Q: What chemical problem does this site pose for a binder?

A: The target, a PRC-barrel domain-containing protein from an Acidobacteriota bacterium, presents strands rich in arginine beside loops bearing aspartates and tryptophans. A partner has to accommodate both charges and large aromatic rings. All structures and outcomes here are computed, and none has been confirmed by experiment.

Q: The target sequence is: MELLFGIHVREHGYRIGRFAGVEVERGTQRVRSIFVSADGDMGSHAQTRPIEAVPIDHFAGDIVLRAFTTSVDPPTGEPLLLSRATRLVRSGHQIGRLVGVEVSPDSGALTGVFGRQHWWTRRLRLDGAGLDFSIHGEVRAGASKTRAA

The starting design, a 92-residue minibinder, is: RRRRRYTRYQKRRLRRQFNEFVDWLRSLARRNGDDRGLRRLFRIFARSRDRFDELVDSLPSADEDDADADAYRDDRDARVVLNFMLNALRAQ

Co-folded model of the target and the binder:
């Protein structure tokens, strides 16, 4: 499921704002919550909304929030914030900024990220496997991340 | 159906995209020793800013909550800005 920043978010049938960011748990790489704002940018008015890991729904291109019935487990580490401000780096080179994320609708797993250098350039997808979040404000991927046994 | 309608959010995005490209072109010219060709392109598009704003204002409007409004699509907005820029170049 592609979640692009700026798409609408609905709660109880009403559009409450635009998708501005995701909070991801480092240990599991699962989306824990989303941020919603008027313009899809992070700022002082962005609000955190919990998201059920299963299922994540959408309707007509909107994110649809479900009733909150699950308790939120304590984080196993410092959460990650991914937004339009996040820089995307591949093989040591900045290839743009984040324009969205790809999530599994059944589990909430972060399966990929989308980046673009400029709006007139090609959108690129990086696979969620092997993403490196060690540098604040960046998502890194290396072409040399092999799984040799 | 064949005509796209644009929300206020989409119209603001179009203006931002135009300005971002113009600013990038200015920076590109500077990084290349104030290249004469790149500076000429920058001036053409910078002078066209008011006409671009008029174009955006003239686009058919949609409410943010309108069920018939198009879903957000990056590639559709790109064509509006690109077509305007091509037309501005042809007018030279």
């Amino acid at each position: 499921m592609e979640l692009l920043f700026g798409i609408h978010v609905r709660e109880h049938g009403y559009r409450i704002g635009r998708f501005a960011g995701v909070e991801v748990e480092r240990g599991t790489q699962r989306v824990r919550s989303i941020f919603v704002s008027a313009d899809g940018d992070m700022g002082s008015h962005a609000q955190t909304r919990p998201i059920e890991a299963v299922p994540i729904d959408h309707f007509a291109g909107d994110i649809v929030l479900r009733a909150f019935t699950t308790s939120v487990d304590p984080p196993t580490g410092e959460p990650l914030l991914l937004s339009r401000a996040t820089r995307l780096v591949r093989s040591g080179h900045q290839i743009g900024r984040l324009v969205g994320v790809e999530v599994s609708p059944d589990s909430g797993a972060l399966t990929g990220v989308f980046g673009r250098q400029h709006w007139w350039t090609r959108r690129l997808r990086l696979d969620g496997a092997g993403l490196d979040f060690s540098i604040h404000g960046e998502v890194r991927a290396g072409a040399s991340k092999t799984r040799a046994a | 159906r064949r005509r796209r309608r644009y929300t206020r959010y989409q119209k603001r995005r179009l203006r931002r995209q135009f300005n971002e490209f113009v600013d990038w072109l200015r920076s590109l010219a500077r990084r290349n020793g104030d290249d004469r060709g790149l500076r000429r392109l920058f001036r053409i598009f910078a002078r066209s800013r008011d006409r671009f704003d008029e174009l955006v204002d003239s686009l058919p409007s949609a409410d943010e909550d309108d069920a018939d409004a198009d879903a957000y699509r990056d590639d559709r907005d790109a064509r509006v800005v690109l077509n305007f820029m091509l037309n501005a170049l042809r007018a030279q």

In the first round, is binding with the binder replacements Y9H+L82R tighter, looser or the same?

A: Looser, by prediction. Y9 lies against target R18 and D39 and hydrogen-bonds to target R84, whereas histidine only grazes D39. In helix 3, arginine gives up most of leucine's contact with target W119. Either loss could matter, and the starting design stays.

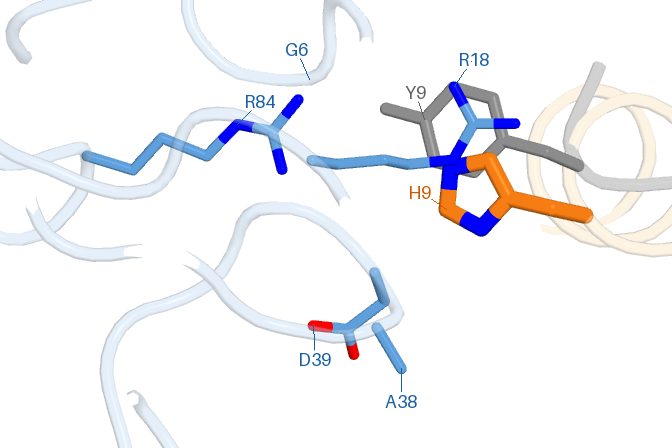
Y9H near target R18, D39 and R84, with the old side chain gray, the new one orange and target residues blue. The close-ups each come from a single predicted structure, whose polar contacts are dashed; some don't hold up in repeat predictions, and the text doesn't count them.

Q: Does Q17R+V81M compromise binding relative to the starting design?

A: Yes, it is predicted to. Both positions still touch target W119, and 17 keeps its backbone hydrogen bond there, but binder A78 and L82 lose that ring. The longer side chains may crowd their neighbors away. Neither is kept.

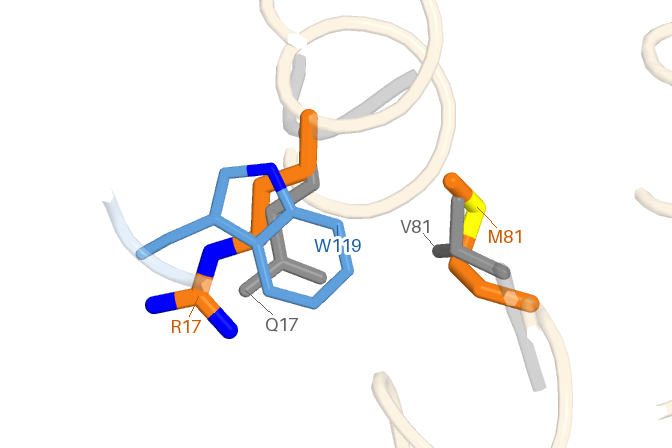
Q17R+V81M beside target W119.

Q: True or false: A71S+V81P strengthens binding.

A: True, predicted binding improves. Serine brings loop position 71 into light contact with target A60, and proline takes over valine's place against target W119. The binder shifts, with its M85 reaching W119 and its E20 engaging target H118 and W120. This reseating may explain the gain, and the pair is carried forward.

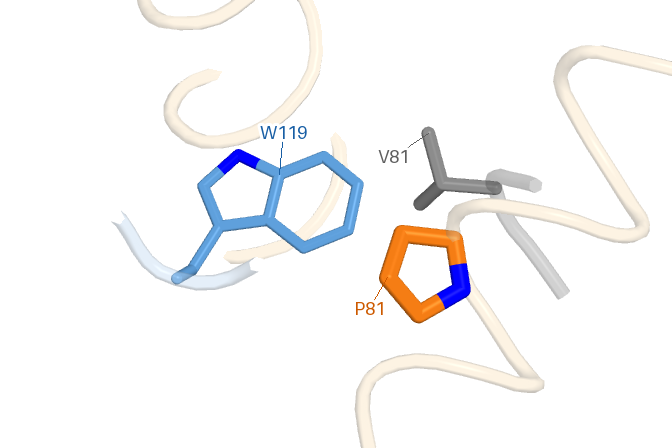
V81P against target W119.

Q: What is the verdict on Y9V+Q17M against the best design so far?

A: Tighter, as modelled, and both are kept. Valine still meets target R18 and D39 without tyrosine's hydrogen bond to R84, so that bond seems dispensable. Methionine retains the backbone bond to target W119 and offers the ring a nonpolar side chain. In the binder's loop, A69 gains a backbone bond to target R15 as E64 loses one, and S71 bonds to target D62.

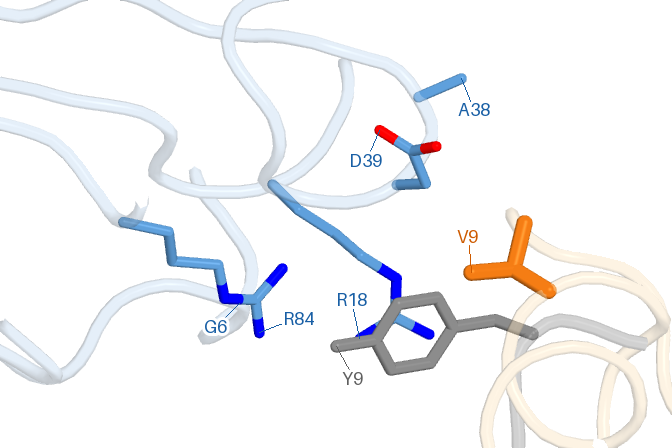
Y9V with target R18, D39 and R84.

Q: Does W24Y+R73T compromise binding?

A: No, the prediction about matches the best design so far. Tyrosine rests on target H118 and W120 as tryptophan does, so a smaller ring seems sufficient. Position 73 has no lasting contact either way. Binder D75 gains a salt bridge to target R116, without evident benefit, and the pair is set aside.

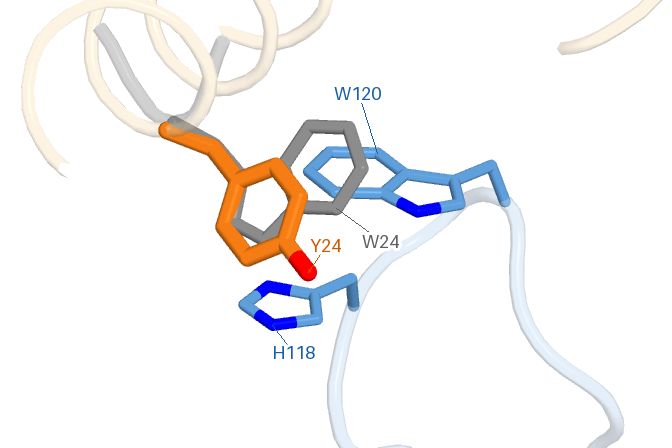
W24Y beside target H118 and W120.

Q: True or false: R13M+L82E strengthens binding.

A: False; predicted binding is far weaker. This might look favorable, since methionine removes a positive charge near target R84 and glutamate forms a salt bridge with target R116. But position 82 leaves target W119, the binder moves, and its loop loses hydrogen bonds to target R15 and D62. A new charge pair apparently cannot repay those losses.

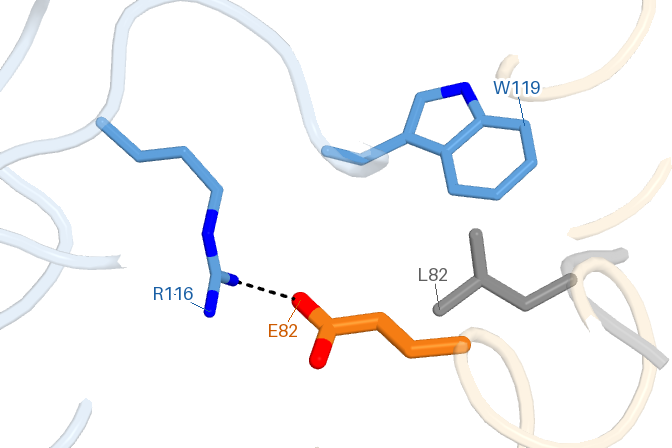
L82E with target R116 and W119, the old binder laid onto the new pose.

Q: Is F21L+A67P tighter, looser or the same?

A: About the same in the prediction, so it is not adopted. F21 touches target W120, while leucine touches both W119 and W120, suggesting that an aliphatic side chain can serve. Position 67 goes from brushing target R10 and R15 to a backbone hydrogen bond with R10.

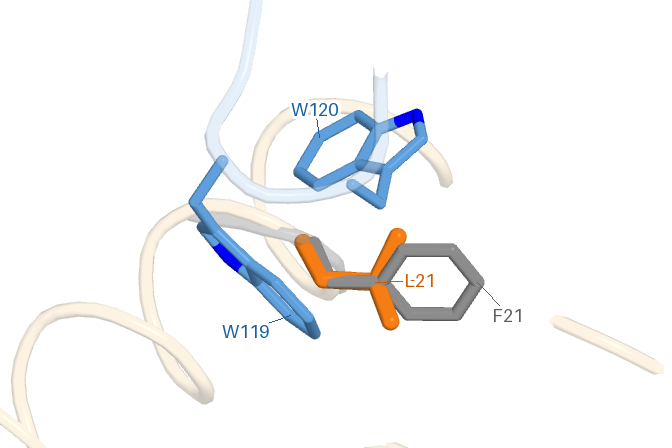
F21L next to target W119 and W120.

Q: Does A69E+D70Y compromise binding?

A: Yes, and the predicted loss is large. Position 69 loses its backbone bond to target R15. Position 70, previously just skimming R15, now makes backbone bonds with target H8 and R18, but the binder shifts and its E64, D66 and S71 lose polar links. Larger side chains may not fit this loop's arrangement.

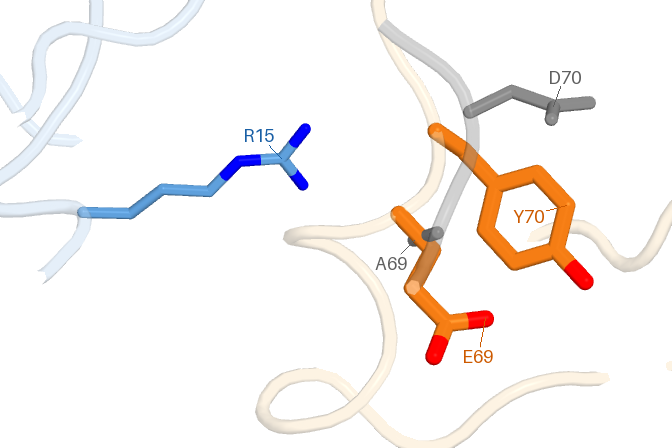
A69E+D70Y near target R15.

Q: True or false: F21L+D65N+A78G strengthens binding.

A: False; it is expected to weaken. Leucine again spans target W119 and W120, and asparagine gains contact with target R15, but glycine nearly loses alanine's contact with W119. Since F21L is tolerated in the earlier pair, suspicion falls on the others: D65N removes a negative charge near arginines, and glycine tends to destabilize helices.

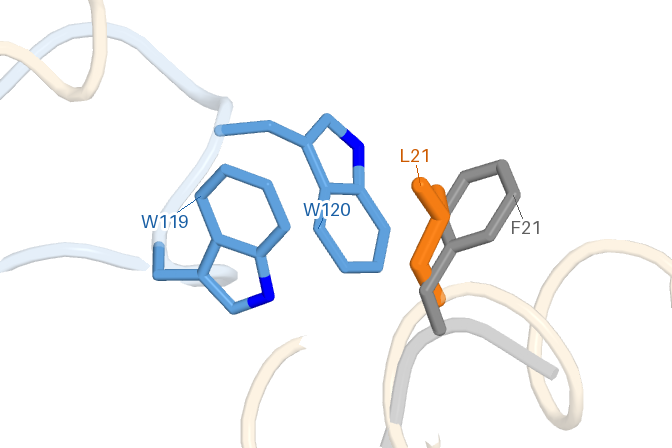
F21L with target W119 and W120.

Q: What is the verdict on F21S+E64L?

A: Far looser, by prediction. F21 normally covers target W120, and E64 forms a salt bridge with target R18. The variant cannot be placed reliably, so its contacts are unknown. Plausibly, small polar serine and uncharged leucine weaken the aromatic and charged patches at once.

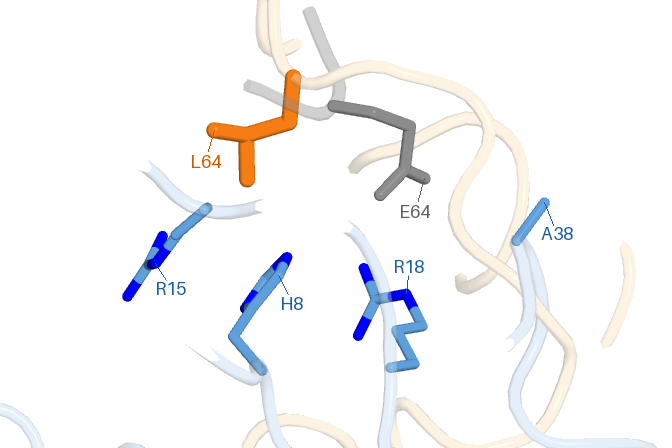
E64L near target H8, R15, R18 and A38, the variant laid onto the earlier design's pose.

Q: Does R16H+E20N compromise binding?

A: Yes, severely in the model. Histidine loses arginine's salt bridge to target D41, while asparagine keeps glutamate's contact with target W120. The binder moves, and its loop loses links to target R15 and R18. The D41 bridge may help hold helix 1 in position, though E20N could contribute to the loss.

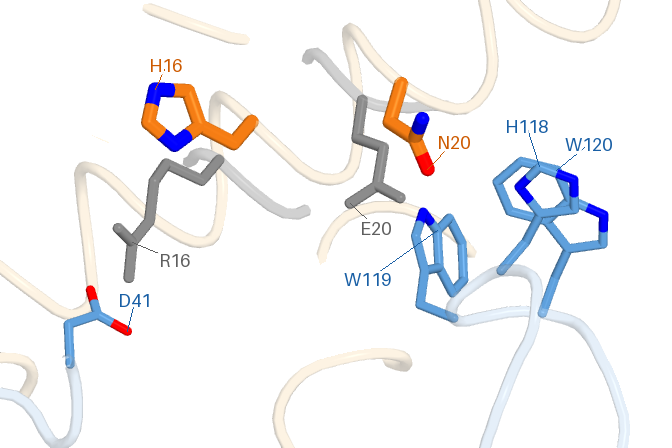
R16H+E20N with target D41, H118, W119 and W120.

Q: True or false: Q10D+W24Y+R73T strengthens binding.

A: True, computed binding improves, and all three are carried forward. Glutamine only grazes target R18, whereas aspartate forms a salt bridge with it. Y24 keeps the contacts with target H118 and W120, and position 73 stays off the interface. Because W24Y+R73T alone makes little difference to the same design, the gain points to Q10D and its charge pairing.

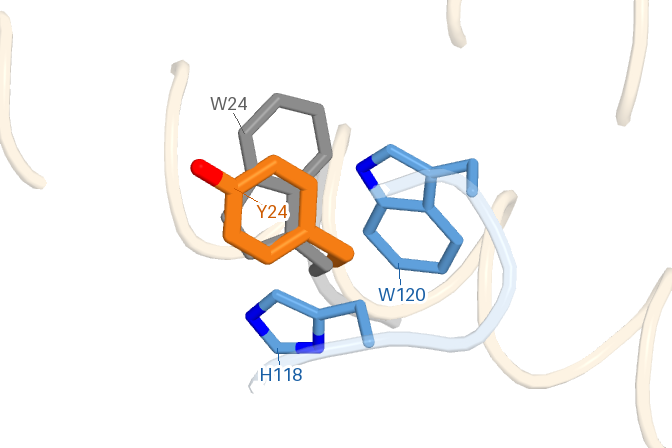
W24Y against target H118 and W120.

Q: Is V9P+E64K tighter, looser or the same?

A: Predicted to be far looser. Proline keeps valine's contact with target D39 but loses R18. Lysine gives up glutamate's salt bridge to R18 and hydrogen bonds to target H8, and only brushes target R15. Reversing the charge among arginines probably hurts, and proline may also disturb helix 1.

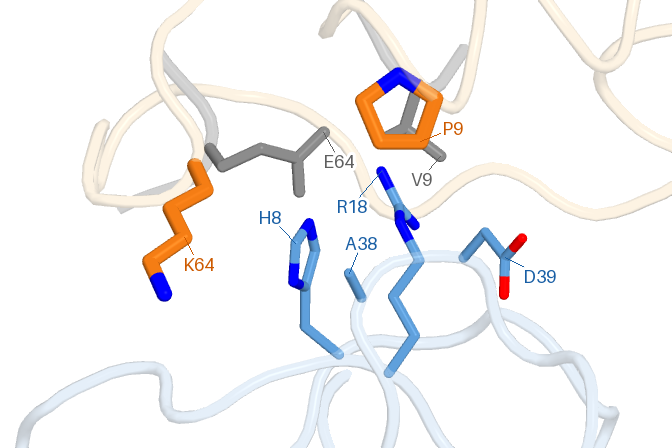
V9P+E64K with target H8, R18, A38 and D39.

Q: Does T7M+R13M+Y24F compromise binding?

A: Yes, the predicted drop is large. M7 loses threonine's hydrogen bond to target R18, and M13 no longer sits by target R84. Phenylalanine preserves the contacts with target H118 and W120, making it a less likely cause. The binder shifts, and its V9 comes away from target R18 and D39.

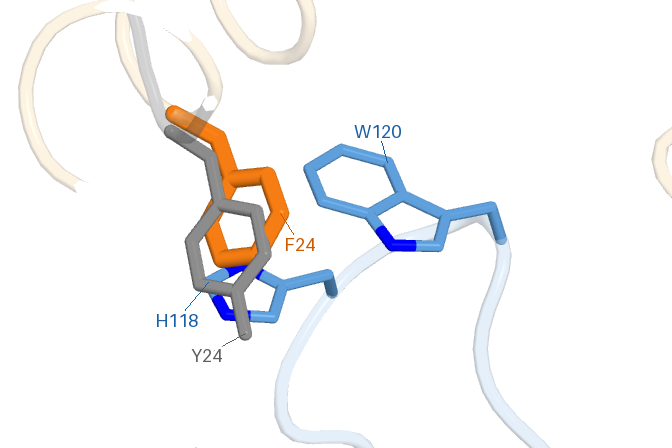
Y24F beside target H118 and W120.

Q: True or false: A67P+L82M strengthens binding.

A: False; predicted binding is essentially unchanged, and the best design so far stays. Position 67 makes its backbone bond to target R10 with either residue. Methionine meets target W119 as leucine does, consistent with a preference for nonpolar side chains at 82.

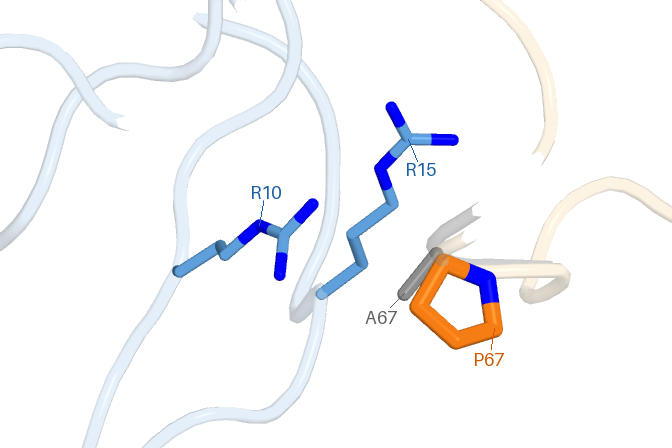
A67P near target R10 and R15.

Q: What is the verdict on R13K+D75Y?

A: Far looser in the prediction, with no dependable placement of the binder. Lysine keeps the positive charge that R13 holds near target R84, but tyrosine cannot replace D75's salt bridge to target R116. That loss is a plausible cause. Still, every variant replacing R13 fares much worse, always alongside other replacements, and its contacts do not explain why.

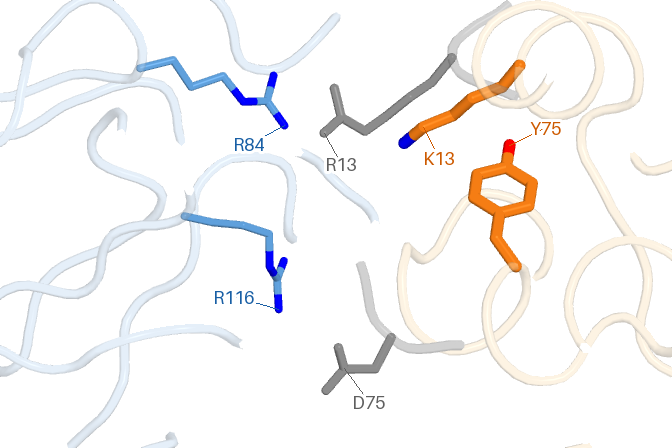
R13K+D75Y with target R84 and R116.

Q: Which design comes out best overall?

A: The one carrying Y9V+Q10D+Q17M+W24Y+A71S+R73T+V81P. It is predicted to bind far better than the start, with a confidently modelled interface.

Its sequence is: RRRRRYTRVDKRRLRRMFNEFVDYLRSLARRNGDDRGLRRLFRIFARSRDRFDELVDSLPSADEDDADADSYTDDRDARVPLNFMLNALRAQ

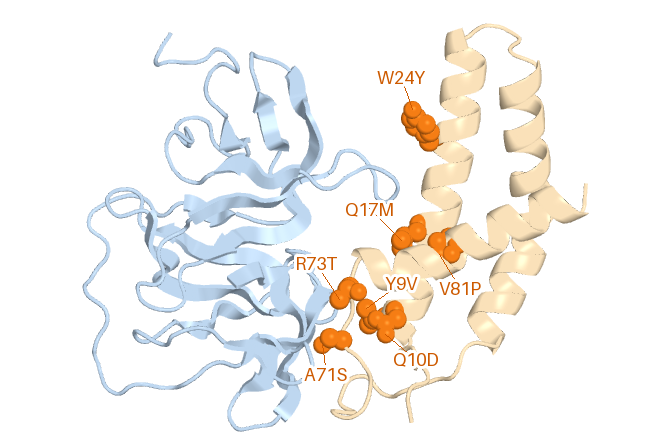
The final complex, with the target pale blue, the binder pale orange and side chains that differ from the start as orange spheres.

Q: What does this target want from a binder?

A: The predictions favor mostly nonpolar cover for its tryptophans. Binder M17, A78, P81, L82 and M85 surround target W119, with methionine also tolerated at 82. Target W120 takes phenylalanine or leucine at binder position 21, and shares tyrosine or tryptophan at 24 with target H118.

They also favor complementary charges: binder D10 and E64 for target R18, D74 and D75 for target R116, and R16 for target D41. Binder T7 and V9 add contact at R18. The binder's loop holds target R10 and R15 through backbone bonds from D66, A67 and A69, while its S71 bonds to target G61 and D62.

The changes to avoid are charge at 82, bulk at 69 and 70, loss of the acids at 64 and 75, and replacement of R13 or R16. Each comes from combined replacements, so these warnings are inferences. A new contact appears to be of little use when the binder gives up established ones to make it.